A lone tyrosine, the only aromatic residue at the site, lies among three aspartates and a few nonpolar side chains on the surface of a bacterial glycerol-3-phosphate cytidylyltransferase. This enzyme is the target for a 64-residue helical minibinder. All structures and effects on binding described here are computed, not measured.

Target: MKKVITYGTFDLLHPGHIHLLRRARALGDYLIVGVSTDDFNHKKNKNAFHNYADRRTIVEAIRYVDQVIPETSWEQKPDDILTYDIDIFVMGDDWRGQFDDLKTYCDVVYLPRTTGISTSKIKKSHLF

Starting binder: VTLREIFQVMRQIRKYPSPAAEERYARIVRRYRRAHRYGASQADLRALMRDAQRLLREARRAAQ

Predicted complex (target, then binder):
């Protein structure tokens, strides 16, 4: 069984999130998603629209996601790869190179983004 | 010796990053993953633990 992991905040879901998760799931047989906790987002100077519990609930409902775990720190990724026996670590292509130190532990894949769609653009165009 | 005990030593090594130790640490990770997936004898687990503990001691000294 090939296990795949990816991480993100997954706030205000849009089709780009779904395309990423579908492609990540297709690389293996089981997809684990690390969802950033509210405390970790604060450490990253981010504020999500939905709290962690709601974002987890939403991500758990996505057909391509097999398991959700909390993302609580920058350092947890090597531990998760070893704990869950991960074969492939996936991020969006805008992160290319940023996680190459994880190649010690498993394969690292960067996936292309769906261009032209973002949560910020959608929110601003519809909040009026 | 258990894989869980070896894993905890591997976590401690990461607290003392060193370019000089990268290849040795990567070999320990590969041995751990093979043992986790396919099993290993107690003799092999003791050897892996000894090598991990040795690397941890060296990494701590290098960080002083």
């Amino acid at each position: 069984m090939k296990k795949v992991i990816t991480y993100g905040t997954f706030d205000l879901l849009h089709p780009g999130h779904i395309h990423l998760l579908r492609r990540a799931r297709a690389l293996g047989d089981y997809l684990i998603v690390g969802v950033s906790t509210d405390d970790f987002n604060h450490k990253k100077n981010k504020n999500a629209f939905h709290n962690y519990a709601d974002r987890r609930t939403i991500v758990e409902a996505i057909r391509y996601v097999d398991q959700v775990i909390p993302e609580t720190s920058w350092e947890q990724k090597p531990d998760d790869i070893l704990t869950y026996d991960i074969d492939i670590f996936v991020m969006g292509d805008d992160w290319r190179g940023q996680f190459d130190d994880l190649k010690t532990y498993c394969d690292v894949v960067y996936l292309p983004r769906t261009t032209g769609i973002s949560t910020s653009k959608i929110k601003k165009s519809h909040l009026f | 010796v258990t894989l869980r005990e070896i894993f905890q030593v591997m976590r401690q090594i990461r607290k003392y990053p060193s370019p000089a130790a990268e290849e040795r640490y990567a070999r320990i990770v590969r041995r751990y993953r093979r043992a986790h997936r396919y099993g290993a004898s107690q003799a092999d687990l003791r050897a892996l633990m000894r090598d991990a503990q040795r690397l941890l001691r060296e990494a701590r000294r290098a960080a002083q």

The binder's first helix faces the target's P78, D79 and L82, while its second runs past L82, D85, I86, D87 and Y105. The starting design is the first running best, and each mutant is made from the running best and compared with it.

In helix 1, the binder's R14 lies against the target's P78 and forms a salt bridge with D79. What does R14E do?

Result: The mutant ranks far lower and has no reliable pose. Glutamate probably turns an attraction to D79 into repulsion.

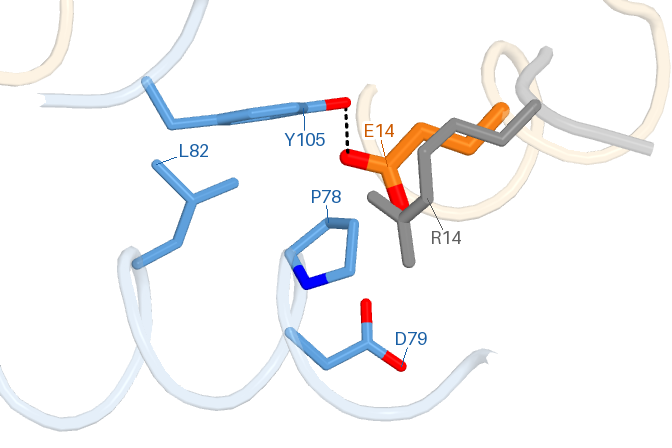
R14E near the target's P78, D79, L82 and Y105, with the old side chain gray, the new one orange and target residues blue. Here and below, any dashes link polar atoms that lie close in one sampled model; the text goes by what most predictions agree on, which may be fewer bonds.

The binder's H36, in helix 2, rests on the target's D85. How does H36A fare?

Result: It ranks far lower, with no dependable placement on the target. Alanine may be too small to maintain this part of the interface.

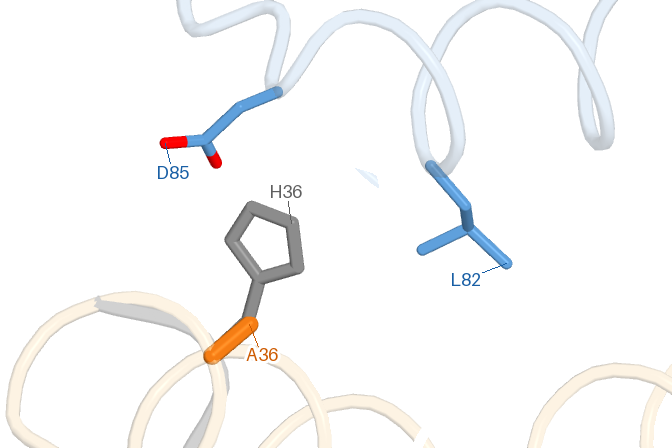
H36A, overlaid on the earlier pose, with the target's L82 and D85.

The binder's R33, in helix 2, touches the target's L82, forms salt bridges with D85 and D87, and hydrogen-bonds to the backbone of I86 and Y105. What follows from R33E?

Result: The ranking falls far lower, and the pose is uncertain. Glutamate likely repels both aspartates, and it cannot donate hydrogen bonds to backbone carbonyls.

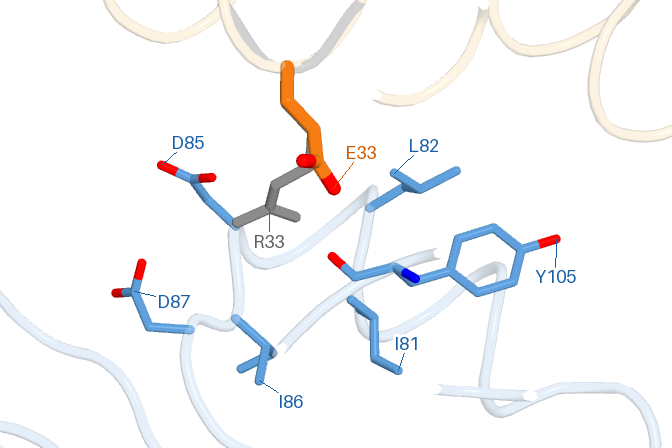
R33E, overlaid on the earlier pose, near the target's L82, D85, I86, D87 and Y105.

R33M puts a long, neutral side chain amid those same packing and polar contacts. How does it compare?

Result: This mutant also ranks far lower, without a trustworthy pose. Methionine could still cover L82, so the loss suggests that the charged, hydrogen-bonding tip matters.

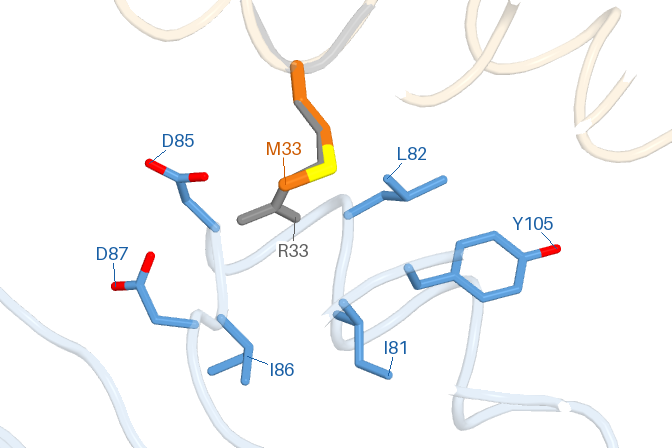
R33M, overlaid on the earlier pose, near the target's L82, D85, I86, D87 and Y105.

Back in helix 1, R14 meets the target's P78 and D79. What happens with R14M?

Result: It ranks lower, a smaller drop than with glutamate, though the pose is again unreliable. Methionine avoids repulsion and might still lean on the proline, but cannot form the salt bridge.

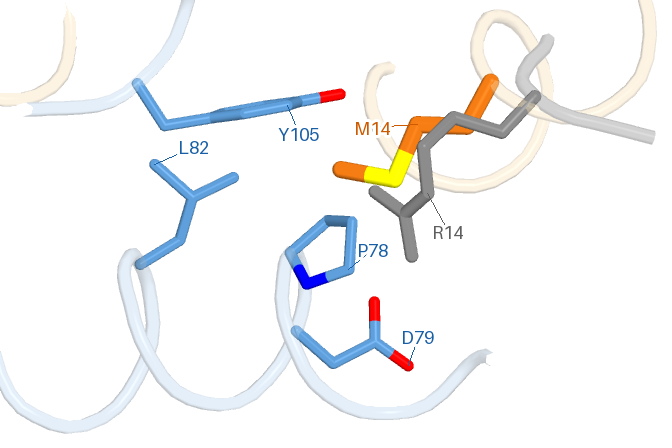
R14M with the target's P78, D79, L82 and Y105.

R33F places an aromatic ring where arginine reaches the target's L82, two aspartates and the backbone. Where does it rank?

Result: It ranks far lower, and no convincing pose emerges. A rigid, nonpolar ring presumably leaves the nearby oxygen atoms without a partner.

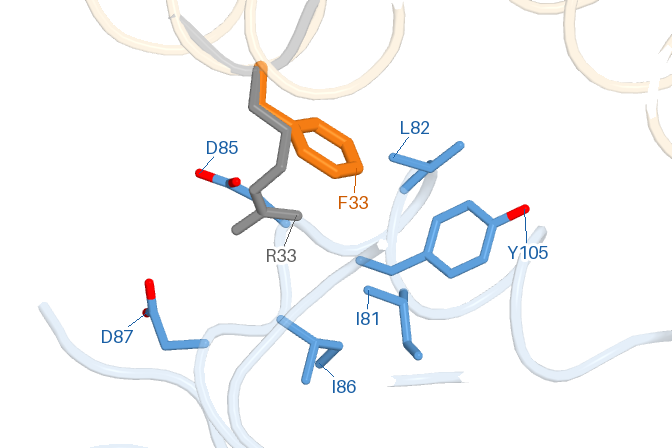
R33F, overlaid on the earlier pose, near the target's L82, D85, I86, D87 and Y105.

The binder's Y32, in helix 2, lies on the target's L82. What is the effect of Y32R?

Result: The mutant ranks far lower and cannot be placed with confidence. Although the site is acidic, this position faces a leucine, which a ring probably covers better than a charged side chain does.

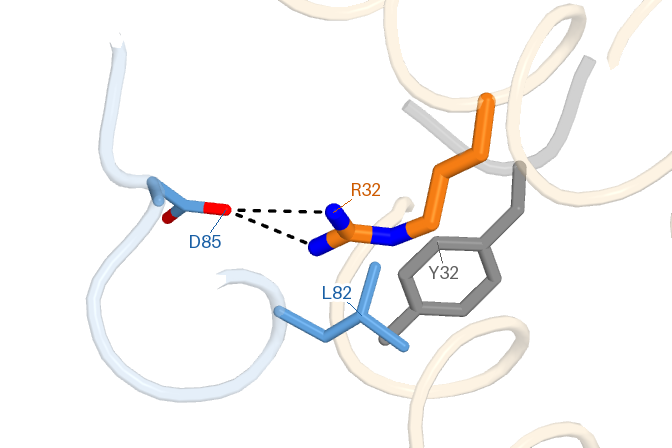
Y32R with the target's L82 and D85.

In helix 1, the binder's F7 presses against the target's D79 and L82. How does F7L do?

Result: It ranks higher and becomes the running best, so L7 is carried forward. Leucine keeps the L82 contact and drops the one with D79. It may supply the useful nonpolar packing without crowding a charged group.

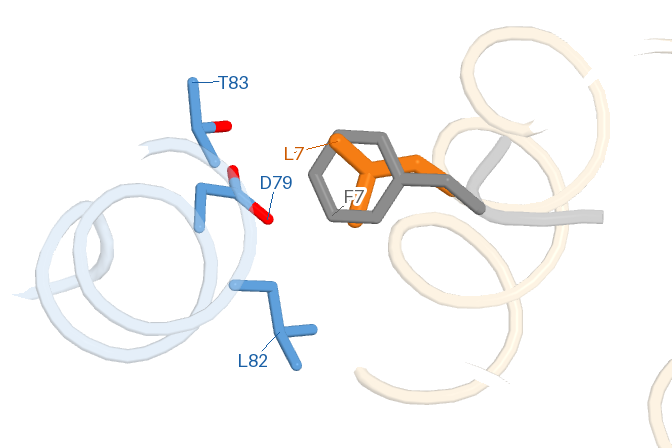
F7L with the target's D79, L82 and T83.

The binder's A26, in helix 2, only grazes the target's T104. What comes of A26L?

Result: The mutant ranks lower, even though leucine now sits against T104. The contacts do not explain the drop, but they show that an added contact need not help.

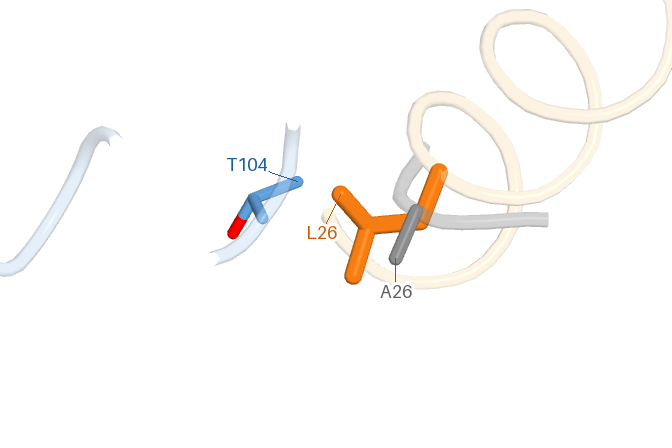
A26L beside the target's T104.

A26Q offers a polar side chain at the same light contact with the target's T104. How does it fare?

Result: It ranks far lower. Glutamine still only brushes T104, and the binder's H36 loses its contact with D85. Both larger residues may nudge helix 2 out of its preferred position.

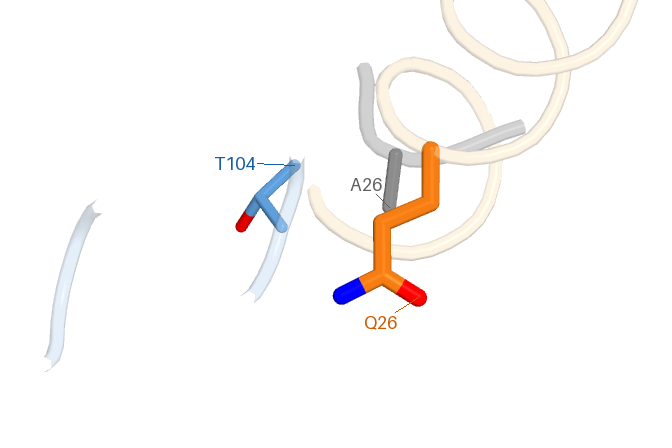
A26Q beside the target's T104.

In the running best, R33 touches the target's L82, pairs with D85 and hydrogen-bonds to the backbone of I86 and Y105. What does R33Q do?

Result: The ranking is far lower, with no settled pose. Glutamine can donate hydrogen bonds, so it probably lacks the necessary reach, positive charge or both.

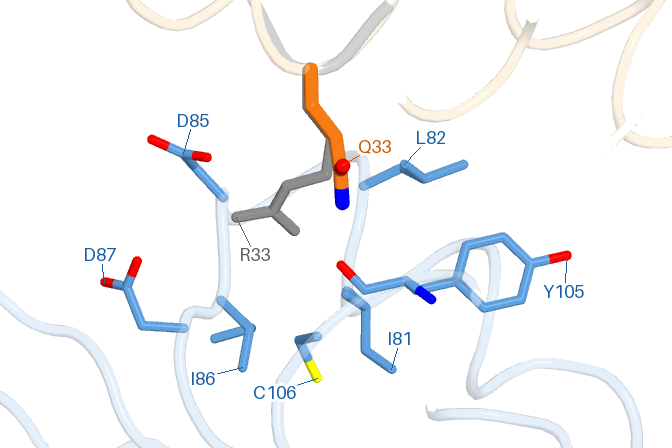
R33Q, overlaid on the earlier pose, near the target's L82, D85, I86, D87, Y105 and C106.

R33K swaps arginine's guanidinium for an amino group at those same contacts. Where does this mutant land?

Result: It ranks higher, and K33 joins L7 in the running best. Lysine keeps the L82 contact and both backbone hydrogen bonds, but not the D85 salt bridge. The binder's R37 now leans on D85, while H36 leaves it. A long, positive donor seems to matter more than that particular salt bridge, and lysine's compact tip may fit the backbone better.

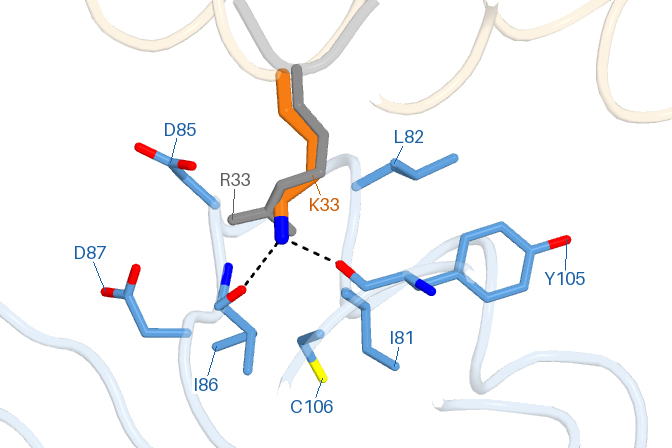
R33K near the target's L82, D85, I86, D87, Y105 and C106.

The binder's R27, in helix 2, makes no lasting contact with the target. What is the effect of R27E?

Result: The ranking is about the same, and the change is not kept. Glutamate also makes no steady contact, although the binder's V29 loses its contact with T104. Charge reversal is probably tolerated because this position lies outside the interface.

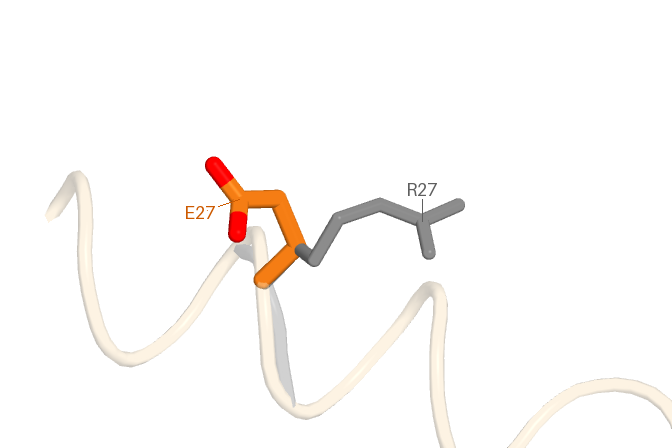
R27E, with no target residue close enough to draw.

The binder's R14 still rests on the target's P78 and pairs with D79. How does R14N compare?

Result: It ranks far lower, and its pose is in doubt. Short, neutral asparagine likely replaces neither contact. Together, the substitutions here suggest that both length and positive charge count.

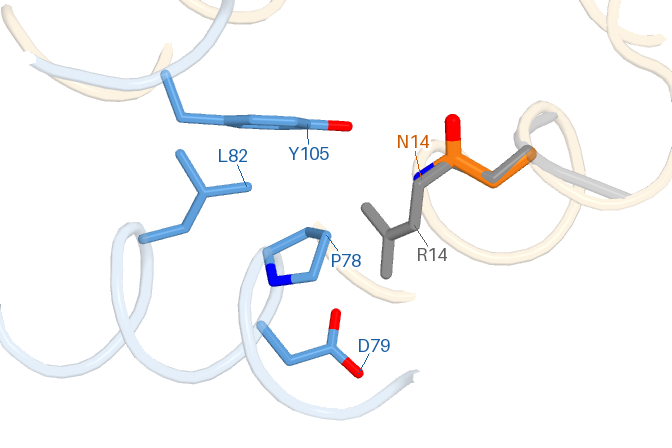
R14N, overlaid on the earlier pose, with the target's P78, D79, L82 and Y105.

One helical turn away, the binder's R11 packs against the target's D79 and forms a salt bridge with it. What happens with R11N?

Result: This mutant ranks far lower. Asparagine hydrogen-bonds to D79, but the salt bridges from both positions 11 and 14 are gone. The two arginines appear to hold D79 together.

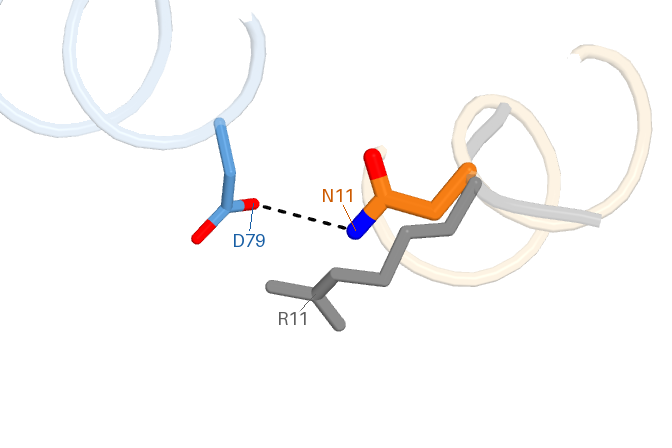
R11N with the target's D79.

The binder's L7 touches the target's L82. With K33 now present, what does L7F do?

Result: It ranks lower, so leucine stays. Phenylalanine again contacts both D79 and L82, and the binder's H36 loses a hydrogen bond that the running best makes to the T83 backbone. The ring's bulk may shift how the helices sit.

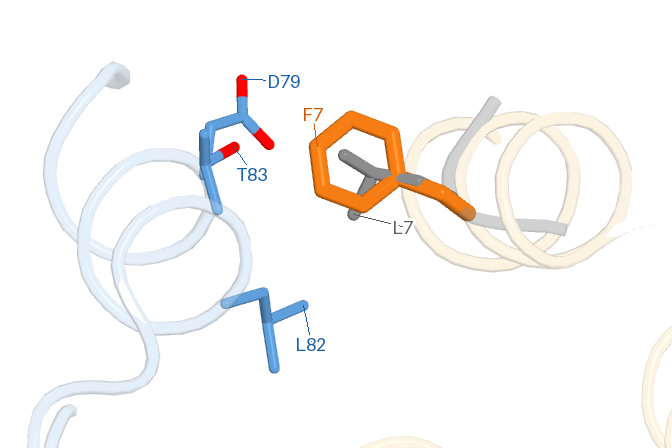
L7F with the target's D79, L82 and T83.

Early in helix 2, the binder's E22 has no steady partner on the target. How does E22A fare?

Result: It ranks higher, and A22 is carried into the running best. Alanine has no steady partner either, so direct contacts do not explain the gain. It may stabilize the helix, or losing a negative charge may ease the approach to an acidic surface.

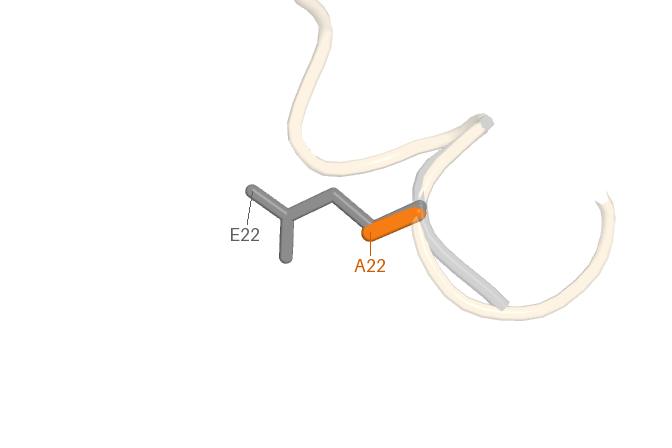
E22A, with no target residue close enough to draw.

The binder's A43, in helix 3, likewise lacks a lasting target contact. What follows from A43E?

Result: The ranking is essentially unchanged, and alanine is retained. Glutamate stays clear of the target too, so added negative charge seems to cost little here.

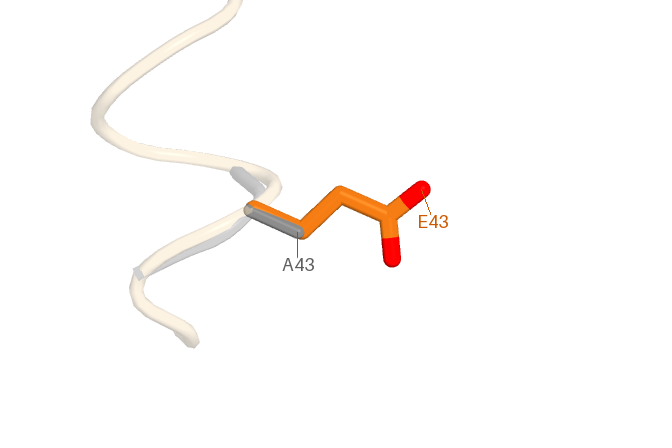
A43E, with no target residue close enough to draw.

The binder's Y32 still lies on the target's L82. What does Y32R do alongside L7, A22 and K33?

Result: Once more it ranks far lower. Arginine hydrogen-bonds to the L82 backbone instead of packing against that residue. The binder's M10 gains contact with L82, and H36 trades its T83 hydrogen bond for contact with D85. Y25 stops packing against T104, as does R37 against D85. The ring probably helps seat the whole helix.

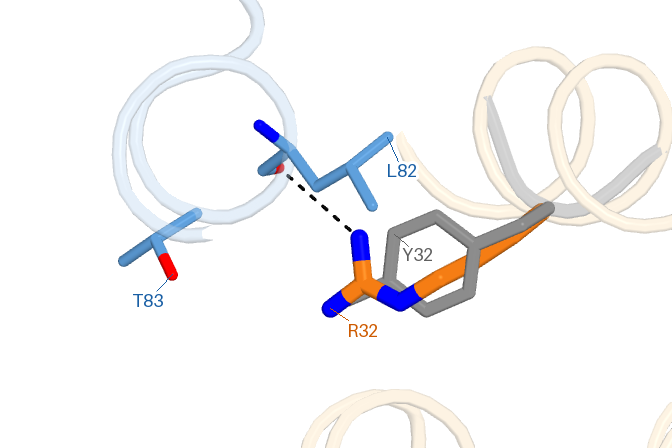
Y32R with the target's L82 and T83.

The best design overall carries F7L, E22A and R33K. It ranks far higher than the start, and its interface is predicted with confidence.

Final binder: VTLREILQVMRQIRKYPSPAAAERYARIVRRYKRAHRYGASQADLRALMRDAQRLLREARRAAQ

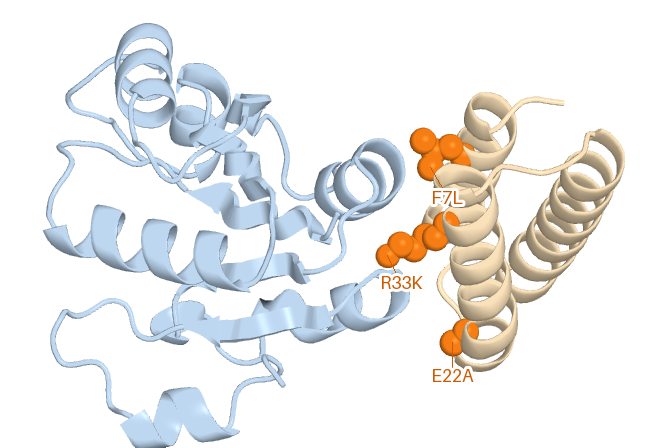
The final complex, with the target pale blue, the binder pale orange and side chains that differ from the start shown as orange spheres.

For this target, the predictions favor long, positive side chains at the acidic spots and nonpolar packing between them. Binder arginines at 11 and 14 pair with the target's D79, and R14 also covers P78. Position 33 does best with lysine, which reaches the backbone of I86 and Y105. The target's L82 is best served by leucine at 7 and tyrosine at 32, while the binder's H36 hydrogen-bonds to the T83 backbone.

In the model, the binder's Y25 and V29 cover the target's T104 and Y105, with a hydrogen bond from Y25 to Y105, and R37 pairs with D85 and D87. These three positions are untested, so their preferences are less certain. Alanine is favored at 22 and 26.

The predictions argue against neutral or acidic replacements at 14 and 33, asparagine at 11, phenylalanine at 7, added bulk at 26, arginine at 32 and alanine at 36.